# Minibinder substitutions against a DUF3455 domain protein

The target is a DUF3455 domain-containing protein from a Deltaproteobacteria bacterium.

Target sequence: MQARSTALLVCMIGCAKPGATPLPEGAHGPAAHPAGLVAPTVPPELAVPEGNKLSFMAAAKGVQIYESAADAGGTPAWKLHAPRADLVDDSGASVGSHYGGVDKGLPAGPYWEAKDGSRVHGAKPASVPNPGSIPLLRLEAADTSGNGVFSKVAFIHRLDTTGGAAPAGACDAGKQTEVVYTAKYYFYSTP

Starting binder: SLLDRLKESFEKYKKYLEDDIYKEYKKIYDELMEKGEENLSDEDKQAAKELMNAMEPIYQETL

Computed backbone of the complex, before any changes:
Amino acid sequence: MQARSTALLVCMIGCAKPGATPLPEGAHGPAAHPAGLVAPTVPPELAVPEGNKLSFMAAAKGVQIYESAADAGGTPAWKLHAPRADLVDDSGASVGSHYGGVDKGLPAGPYWEAKDGSRVHGAKPASVPNPGSIPLLRLEAADTSGNGVFSKVAFIHRLDTTGGAAPAGACDAGKQTEVVYTAKYYFYSTP
Amino acid sequence: SLLDRLKESFEKYKKYLEDDIYKEYKKIYDELMEKGEENLSDEDKQAAKELMNAMEPIYQETL
């Protein structure tokens, strides 16, 4: 059995170069949609392939939903069940939702749905730890539906995460808990 | 059965695997499924369990 989980990518350990911070572009997210969107700078592990362009972005405010479950023969542990979050623009207005397919009668995995009805389903993760929170992510889209902002999304970043990590300590099998998180999501589309 | 669980797991998680990982896991999966439940050695049974345990964290990472 091959363990591709690659040892945790420890290659990150020596990568922090204190004096090499690229030029910051201004501290806050731009508007959700228009021309002039600026893609964030990310670690190499989260690079988006050439040919994909930032096409939408939103902040997320919500929860990671955990369920206590035992693996075969094991002690119960919190397992991430699904996200549930509002997607908001810089003014705080709702622009969509983020949820798990398992809670909507859809194939498992994460989904983002815009107010225009378009939707993208994420898969094939790459991650970088963000201490104290859920990891930073790049995902490849598994599929999209509808006509709108998500219709041609091929890659997704989850960045600037806070919270959302599983609770510490033992859990009782069958219990659920919700852990607050925030993040910024960036969506990259094929031309 | 163990192969029933493996099949359910593989079908659920296969779309979340990168192409190279998918090819590797598919090869192991196909070999185990071809043998059939009553012909699995102890090593085969361990491989099935390891395969299921390897896929779930990848799926979890998407969330």
């Amino acid at each position: 059995m091959q363990a591709r989980s690659t040892a945790l990518l420890v290659c990150m350990i020596g990568c922090a170069k204190p004096g090499a911070t690229p030029l910051p572009e201004g501290a806050h997210g731009p508007a959700a949609h228009p021309a002039g969107l600026v893609a964030p700078t990310v670690p190499p592990e989260l690079a988006v392939p050439e040919g994909n362009k930032l096409s939408f972005m939103a902040a997320a405010k919500g929860v990671q939903i955990y369920e206590s479950a035992a693996d075969a023969g094991g002690t119960p542990a919190w397992k991430l069940h699904a996200p549930r979050a509002d997607l908001v623009d810089d003014s705080g207005a709702s622009v969509g939702s983020h949820y798990g397919g398992v809670d909507k009668g859809l194939p498992a995995g994460p989904y983002w749905e815009a107010k225009d009805g378009s939707r993208v389903h994420g898969a094939k993760p790459a991650s970088v730890p963000n201490p104290g929170s859920i990891p930073l992510l790049r995902l490849e889209a598994a599929d999209t539906s509808g006509n709108g902002v998500f219709s041609k999304v091929a890659f997704i970043h989850r960045l600037d995460t806070t919270g959302g990590a599983a609770p510490a300590g033992a859990c009782d099998a069958g219990k659920q808990t919700e852990v607050v998180y925030t993040a910024k999501y960036y969506f990259y589309s094929t031309p | 059965s163990l192969l029933d669980r493996l099949k359910e797991s593989f079908e659920k998680y296969k779309k979340y695997l990168e192409d190279d990982i998918y090819k590797e896991y598919k090869k192991i999966y196909d070999e185990l499924m071809e043998k059939g439940e009553e012909n699995l050695s102890d090593e085969d049974k361990q491989a099935a369990k390891e395969l299921m345990n390897a896929m779930e964290p990848i799926y979890q990472e998407t969330l």

All structures here are computer models, and the binding effects are predicted by scoring them, not measured.

## 1. I21->W

Predicted affinity decreases with I21->W, so the starting binder remains the reference. Neither side chain at this helix 2 position holds a steady target contact. The pose shifts and binder Y16 stops packing on target H121, perhaps an indirect effect of accommodating the bulky ring.

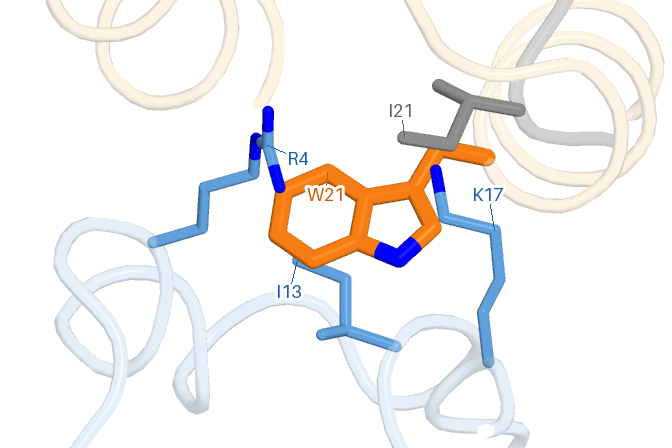
I21->W with target R4, I13 and K17; close-ups show the old side chain in gray, the new in orange and target residues in blue. Dashes in these pictures mark polar contacts in a single prediction; the text counts only contacts that most of the models share.

## 2. Y16->D, L63->Y

Together, Y16->D and L63->Y are predicted to be severely damaging. In the reference, binder Y16 in helix 1 packs on target G109, H121 and A123 and hydrogen-bonds to A108, H121 and K124. The binder's terminal L63 rests against target L80, G109 and P110. The mutant has no reliable pose; losing the first ring or crowding the terminal site could each explain it.

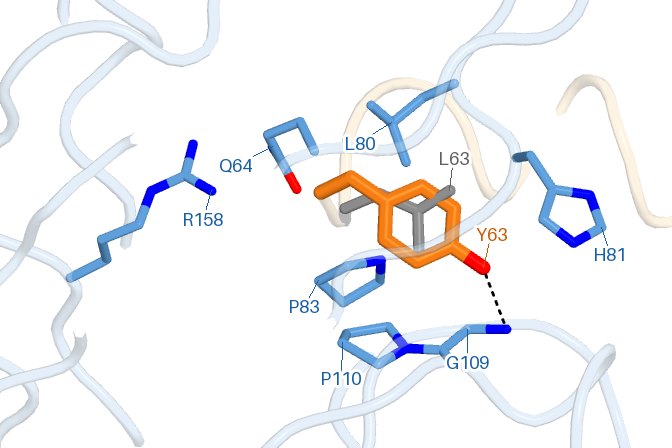
L63->Y beside target Q64, L80, G109, P110 and R158.

## 3. E24->Y, T62->I

The mutant carrying E24->Y and T62->I is inferior by the score. Binder position 24 stays unengaged. In helix 3, T62 packs on target P110, A123, P125 and L139; isoleucine keeps all but A123. The pose moves, pulling binder I58 and E61 off target P125, which new contacts elsewhere apparently fail to offset.

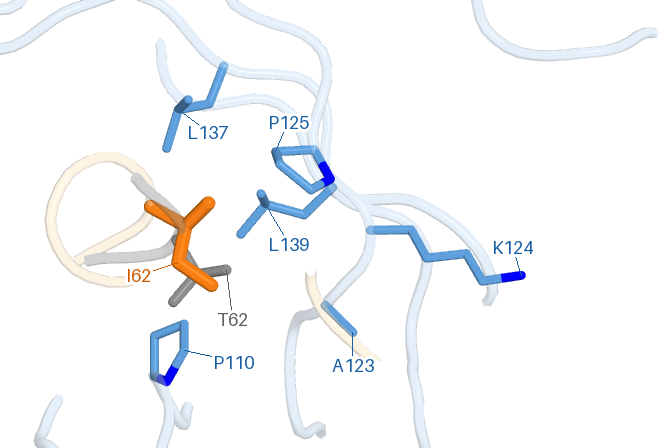
T62->I among target P110, A123, P125 and L139.

## 4. E50->K

E50->K is predicted to be tolerated, with no gain, and the reference stands. Neither residue at this helix 3 position engages the target steadily. Binder Y16 again loses its packing on target H121, so that loss alone probably does not explain mutant 1.

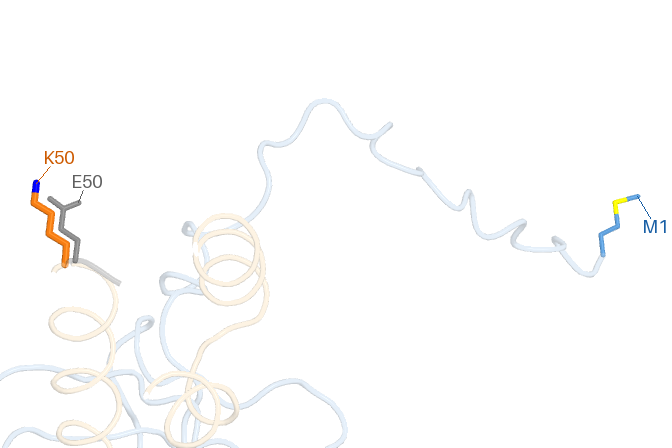
E50->K shown with target M1.

## 5. E24->D, E56->Q

Computed binding goes down with E24->D and E56->Q. Binder D24 only grazes target I13. In helix 3, E56 forms a salt bridge with target K79 despite lying near the acidic D71, whereas neutral glutamine makes no lasting contact. Binder Y59 also loses its hydrogen bond to the target G109 backbone. These polar losses are the likelier cause.

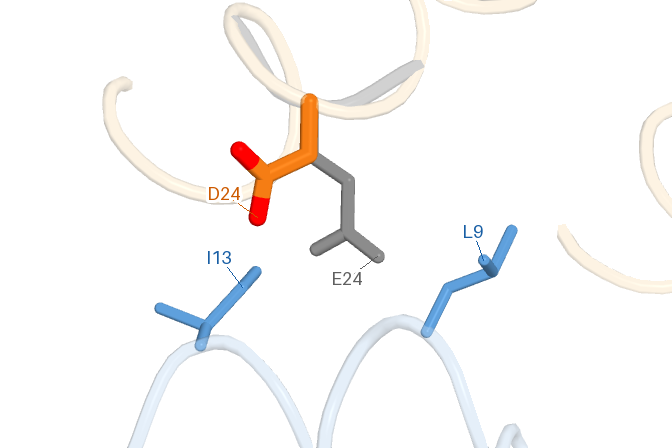
E24->D with target L9 and I13, the old binder overlaid on the new pose.

## 6. Y59->F, T62->M

For Y59->F with T62->M, the predicted effect is negative. Phenylalanine still packs on target A108 and G109 but, lacking the hydroxyl, loses the hydrogen bond to the G109 backbone. Methionine gives up target L139, and binder Y16 slips off G109. Either substitution could be responsible.

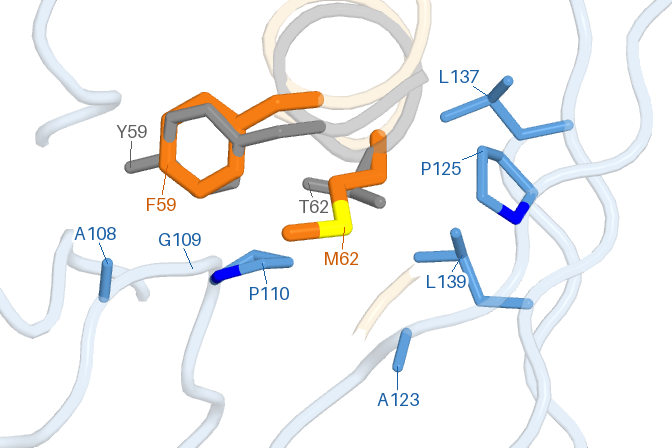
Y59->F and T62->M beside target A108, G109, P110, A123, P125 and L139.

## 7. E24->L, E50->Q

E24->L and E50->Q leave predicted affinity about level, and neither is retained. Both binder positions, previously free, now pack near the target's N-terminus, L24 on M12 and Q50 on V10. Touching this segment outside the main site seems to add little.

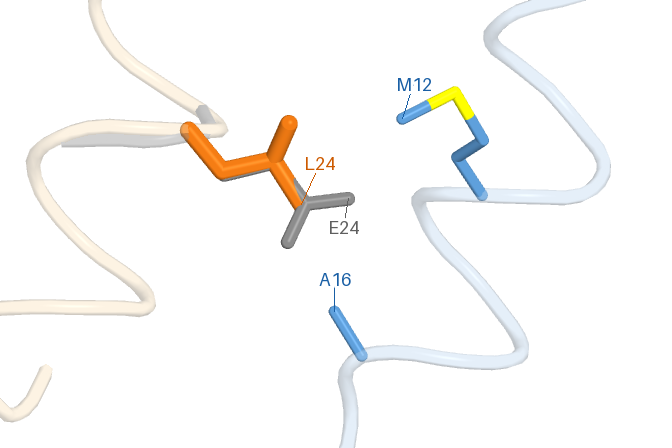
E24->L with target M12 and A16, the old binder overlaid on the new pose.

## 8. K15->M, E56->R

The combination of K15->M and E56->R scores as inferior to the reference. Methionine preserves the helix 1 lysine's packing on target H121 but cannot form its salt bridge with D143. Arginine trades the bridge to target K79 for one to D71. Binder Y59 and Q60 lose their hydrogen bonds to the target backbone, suggesting that helix 3 sits less well.

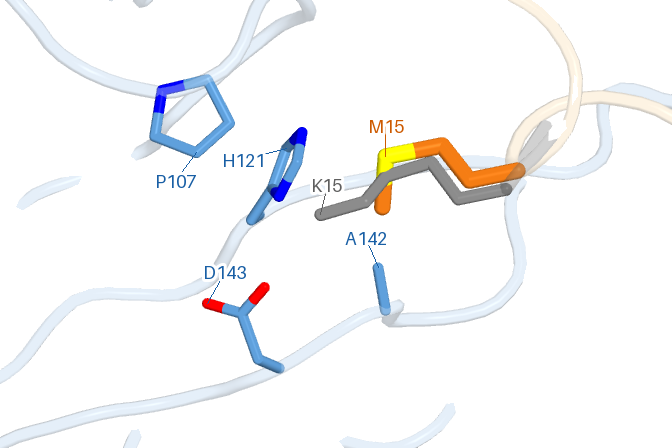
K15->M near target P107, H121, A142 and D143.

## 9. D19->W, Q60->E

Computed binding drops sharply with D19->W and Q60->E. In the reference, binder D19 in helix 2 pairs with target K124, and Q60 in helix 3 hydrogen-bonds to the target L80 backbone. Tryptophan removes the charge and glutamate removes the side-chain donor, but the mutant's pose is too uncertain to show which matters.

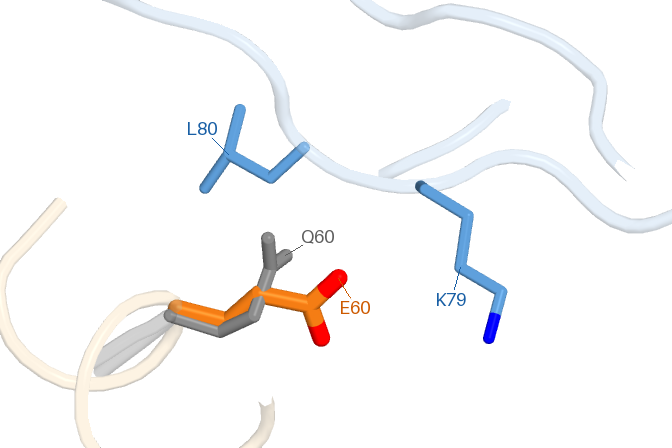
Q60->E next to target K79 and L80.

## 10. K15->A, E24->G

K15->A paired with E24->G is predicted to be damaging. Alanine loses both the packing on target H121 and the bridge to D143, merely brushing A123 and K124. Binder G24 makes no steady contact, though glycine might weaken helix 2.

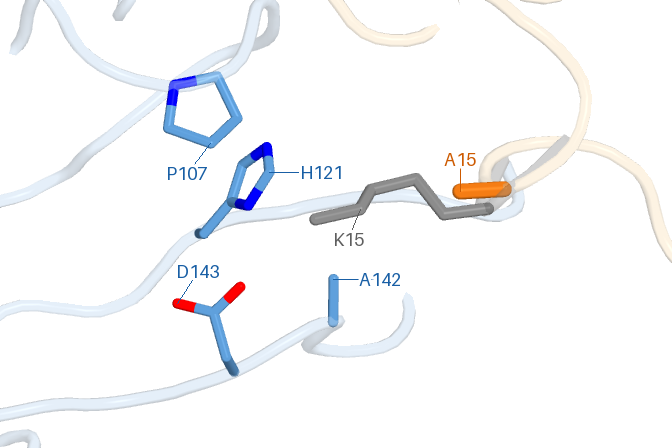
K15->A with target P107, H121, A142 and D143.

## 11. L17->Q, E61->W

With L17->Q and E61->W, the predicted effect is strongly negative. Binder L17, in a loop, scarcely reaches target K124, while E61 in helix 3 packs on target P125 and S127 and hydrogen-bonds to S127. No dependable pose emerges. Tryptophan may be too large here, or the leucine may support the binder's own fold.

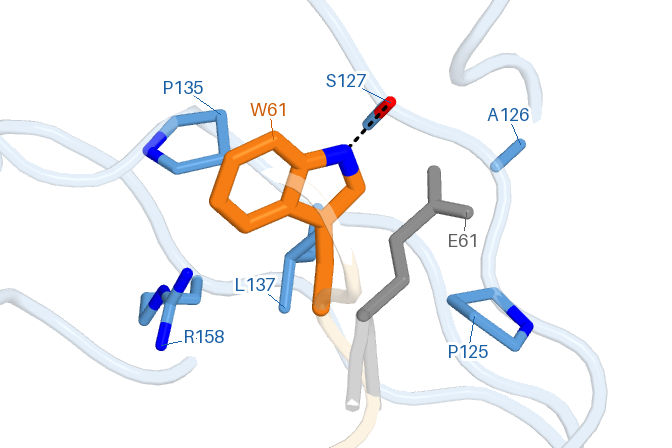
E61->W near target P125, S127 and L137.

## 12. D19->E, L63->D

Predicted affinity decreases steeply for D19->E with L63->D. The model cannot place this mutant confidently. Glutamate keeps the charge that pairs with target K124, albeit on a longer arm, whereas aspartate brings charge to the nonpolar contact with target L80 and P110. The latter looks more disruptive, but is not tested alone.

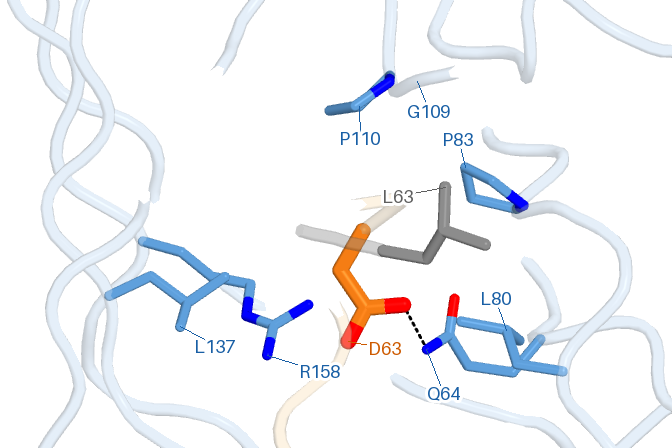
L63->D among target Q64, L80, G109, P110 and R158.

## 13. E18->F

On its own, E18->F makes computed binding go down. The binder's loop glutamate lies at the fringe of target K124 and P125. Phenylalanine packs on K124, while binder Y16 loses its packing on target H121. These contacts do not clearly account for the decline.

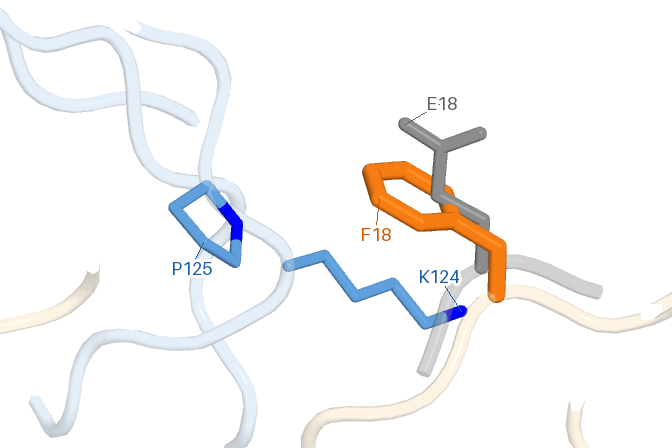
E18->F beside target K124 and P125.

## 14. Q60->L

Q60->L is predicted to be advantageous, and this mutant becomes the reference. Glutamine's hydrogen bond to the target L80 backbone gives way to leucine packing on target K79, plausibly along the lysine's nonpolar stem. Binder E56 also no longer sits close to the like-charged target D71.

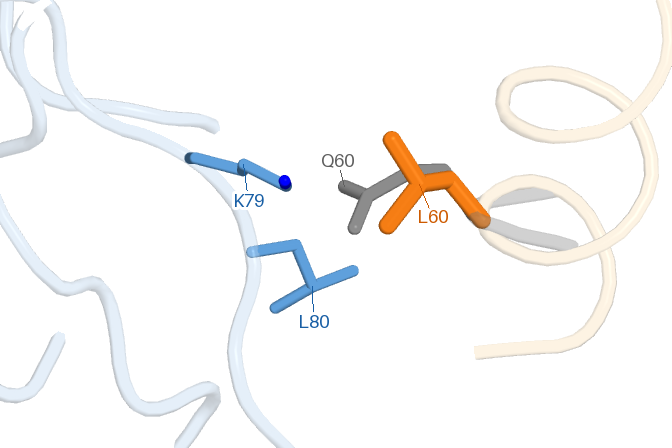
Q60->L beside target K79 and L80.

## 15. E18->T, K35->A

Adding E18->T and K35->A gives a mutant that is superior by the score, and both carry forward. In the L60 reference, binder E18 bridges to target R138 but lies near the acidic E140. Threonine drops both interactions and packs on target K124, while binder K15 loses its packing on target H121. Position 35, in helix 2, stays off the interface. Relief of repulsion may help, although neither substitution is isolated.

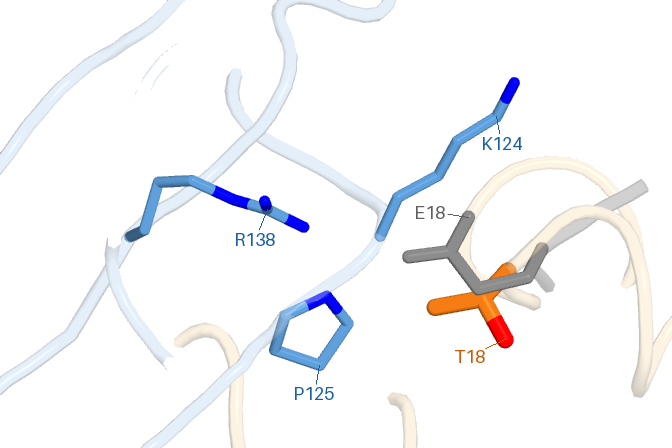
E18->T with target K124, P125 and R138.

## 16. T18->Q, E61->Q

Predicted affinity increases with T18->Q and E61->Q, making this the new reference. Binder Q18 keeps the packing on target K124 and adds a hydrogen bond to the P125 backbone. Binder Q61 stays on target P125 but lets go of S127. The added bond could explain the gain, though the two effects cannot be separated.

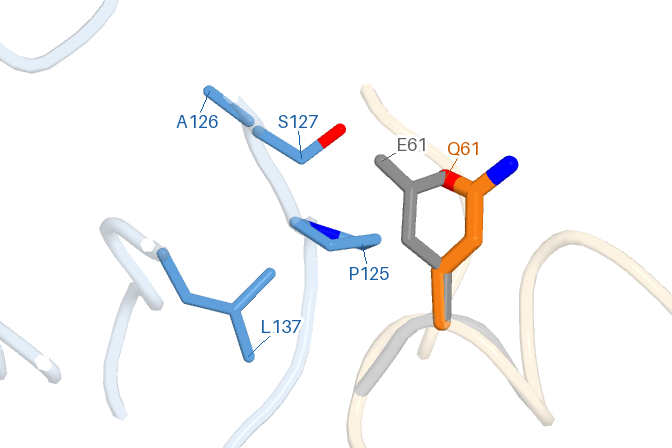
E61->Q near target P125, A126, S127 and L137.

## The final design and what the target favors

The best design carries E18->Q, K35->A, Q60->L and E61->Q. It is far superior to the start by the score, with a confidently modelled interface.

Final binder: SLLDRLKESFEKYKKYLQDDIYKEYKKIYDELMEAGEENLSDEDKQAAKELMNAMEPIYLQTL

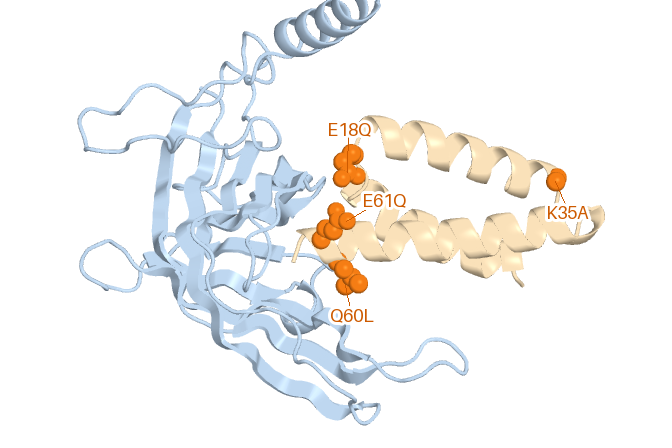
The final complex, with the target pale blue, the binder pale orange and side chains that differ from the start as orange spheres.

The predictions favor keeping the binder's central contacts: Y16 against target G109, H121 and A123; Y59 with its hydroxyl at the G109 backbone; a compact T62 among P110, A123, P125 and L139; and L63 on L80 and P110, its backbone bonded to Q64 and R158. They also favor acidic side chains at binder 19 and 56, facing target K124 and K79, and lysine at 15, which packs on target H121 in the final model without its original salt bridge. Evidence for all of these comes from paired substitutions.

Leucine at binder 60, against target K79, is the one predicted gain isolated to a single change. Around target K124 and P125, the models favor neutral glutamines at binder 18 and 61, while contacts with the target's N-terminal segment bring no evident benefit. They argue against phenylalanine at binder 18 and tryptophan at 21 and, less certainly, against tryptophan at 19 or 61, aspartate at 16 or 63, tyrosine at 63 and larger side chains at 62.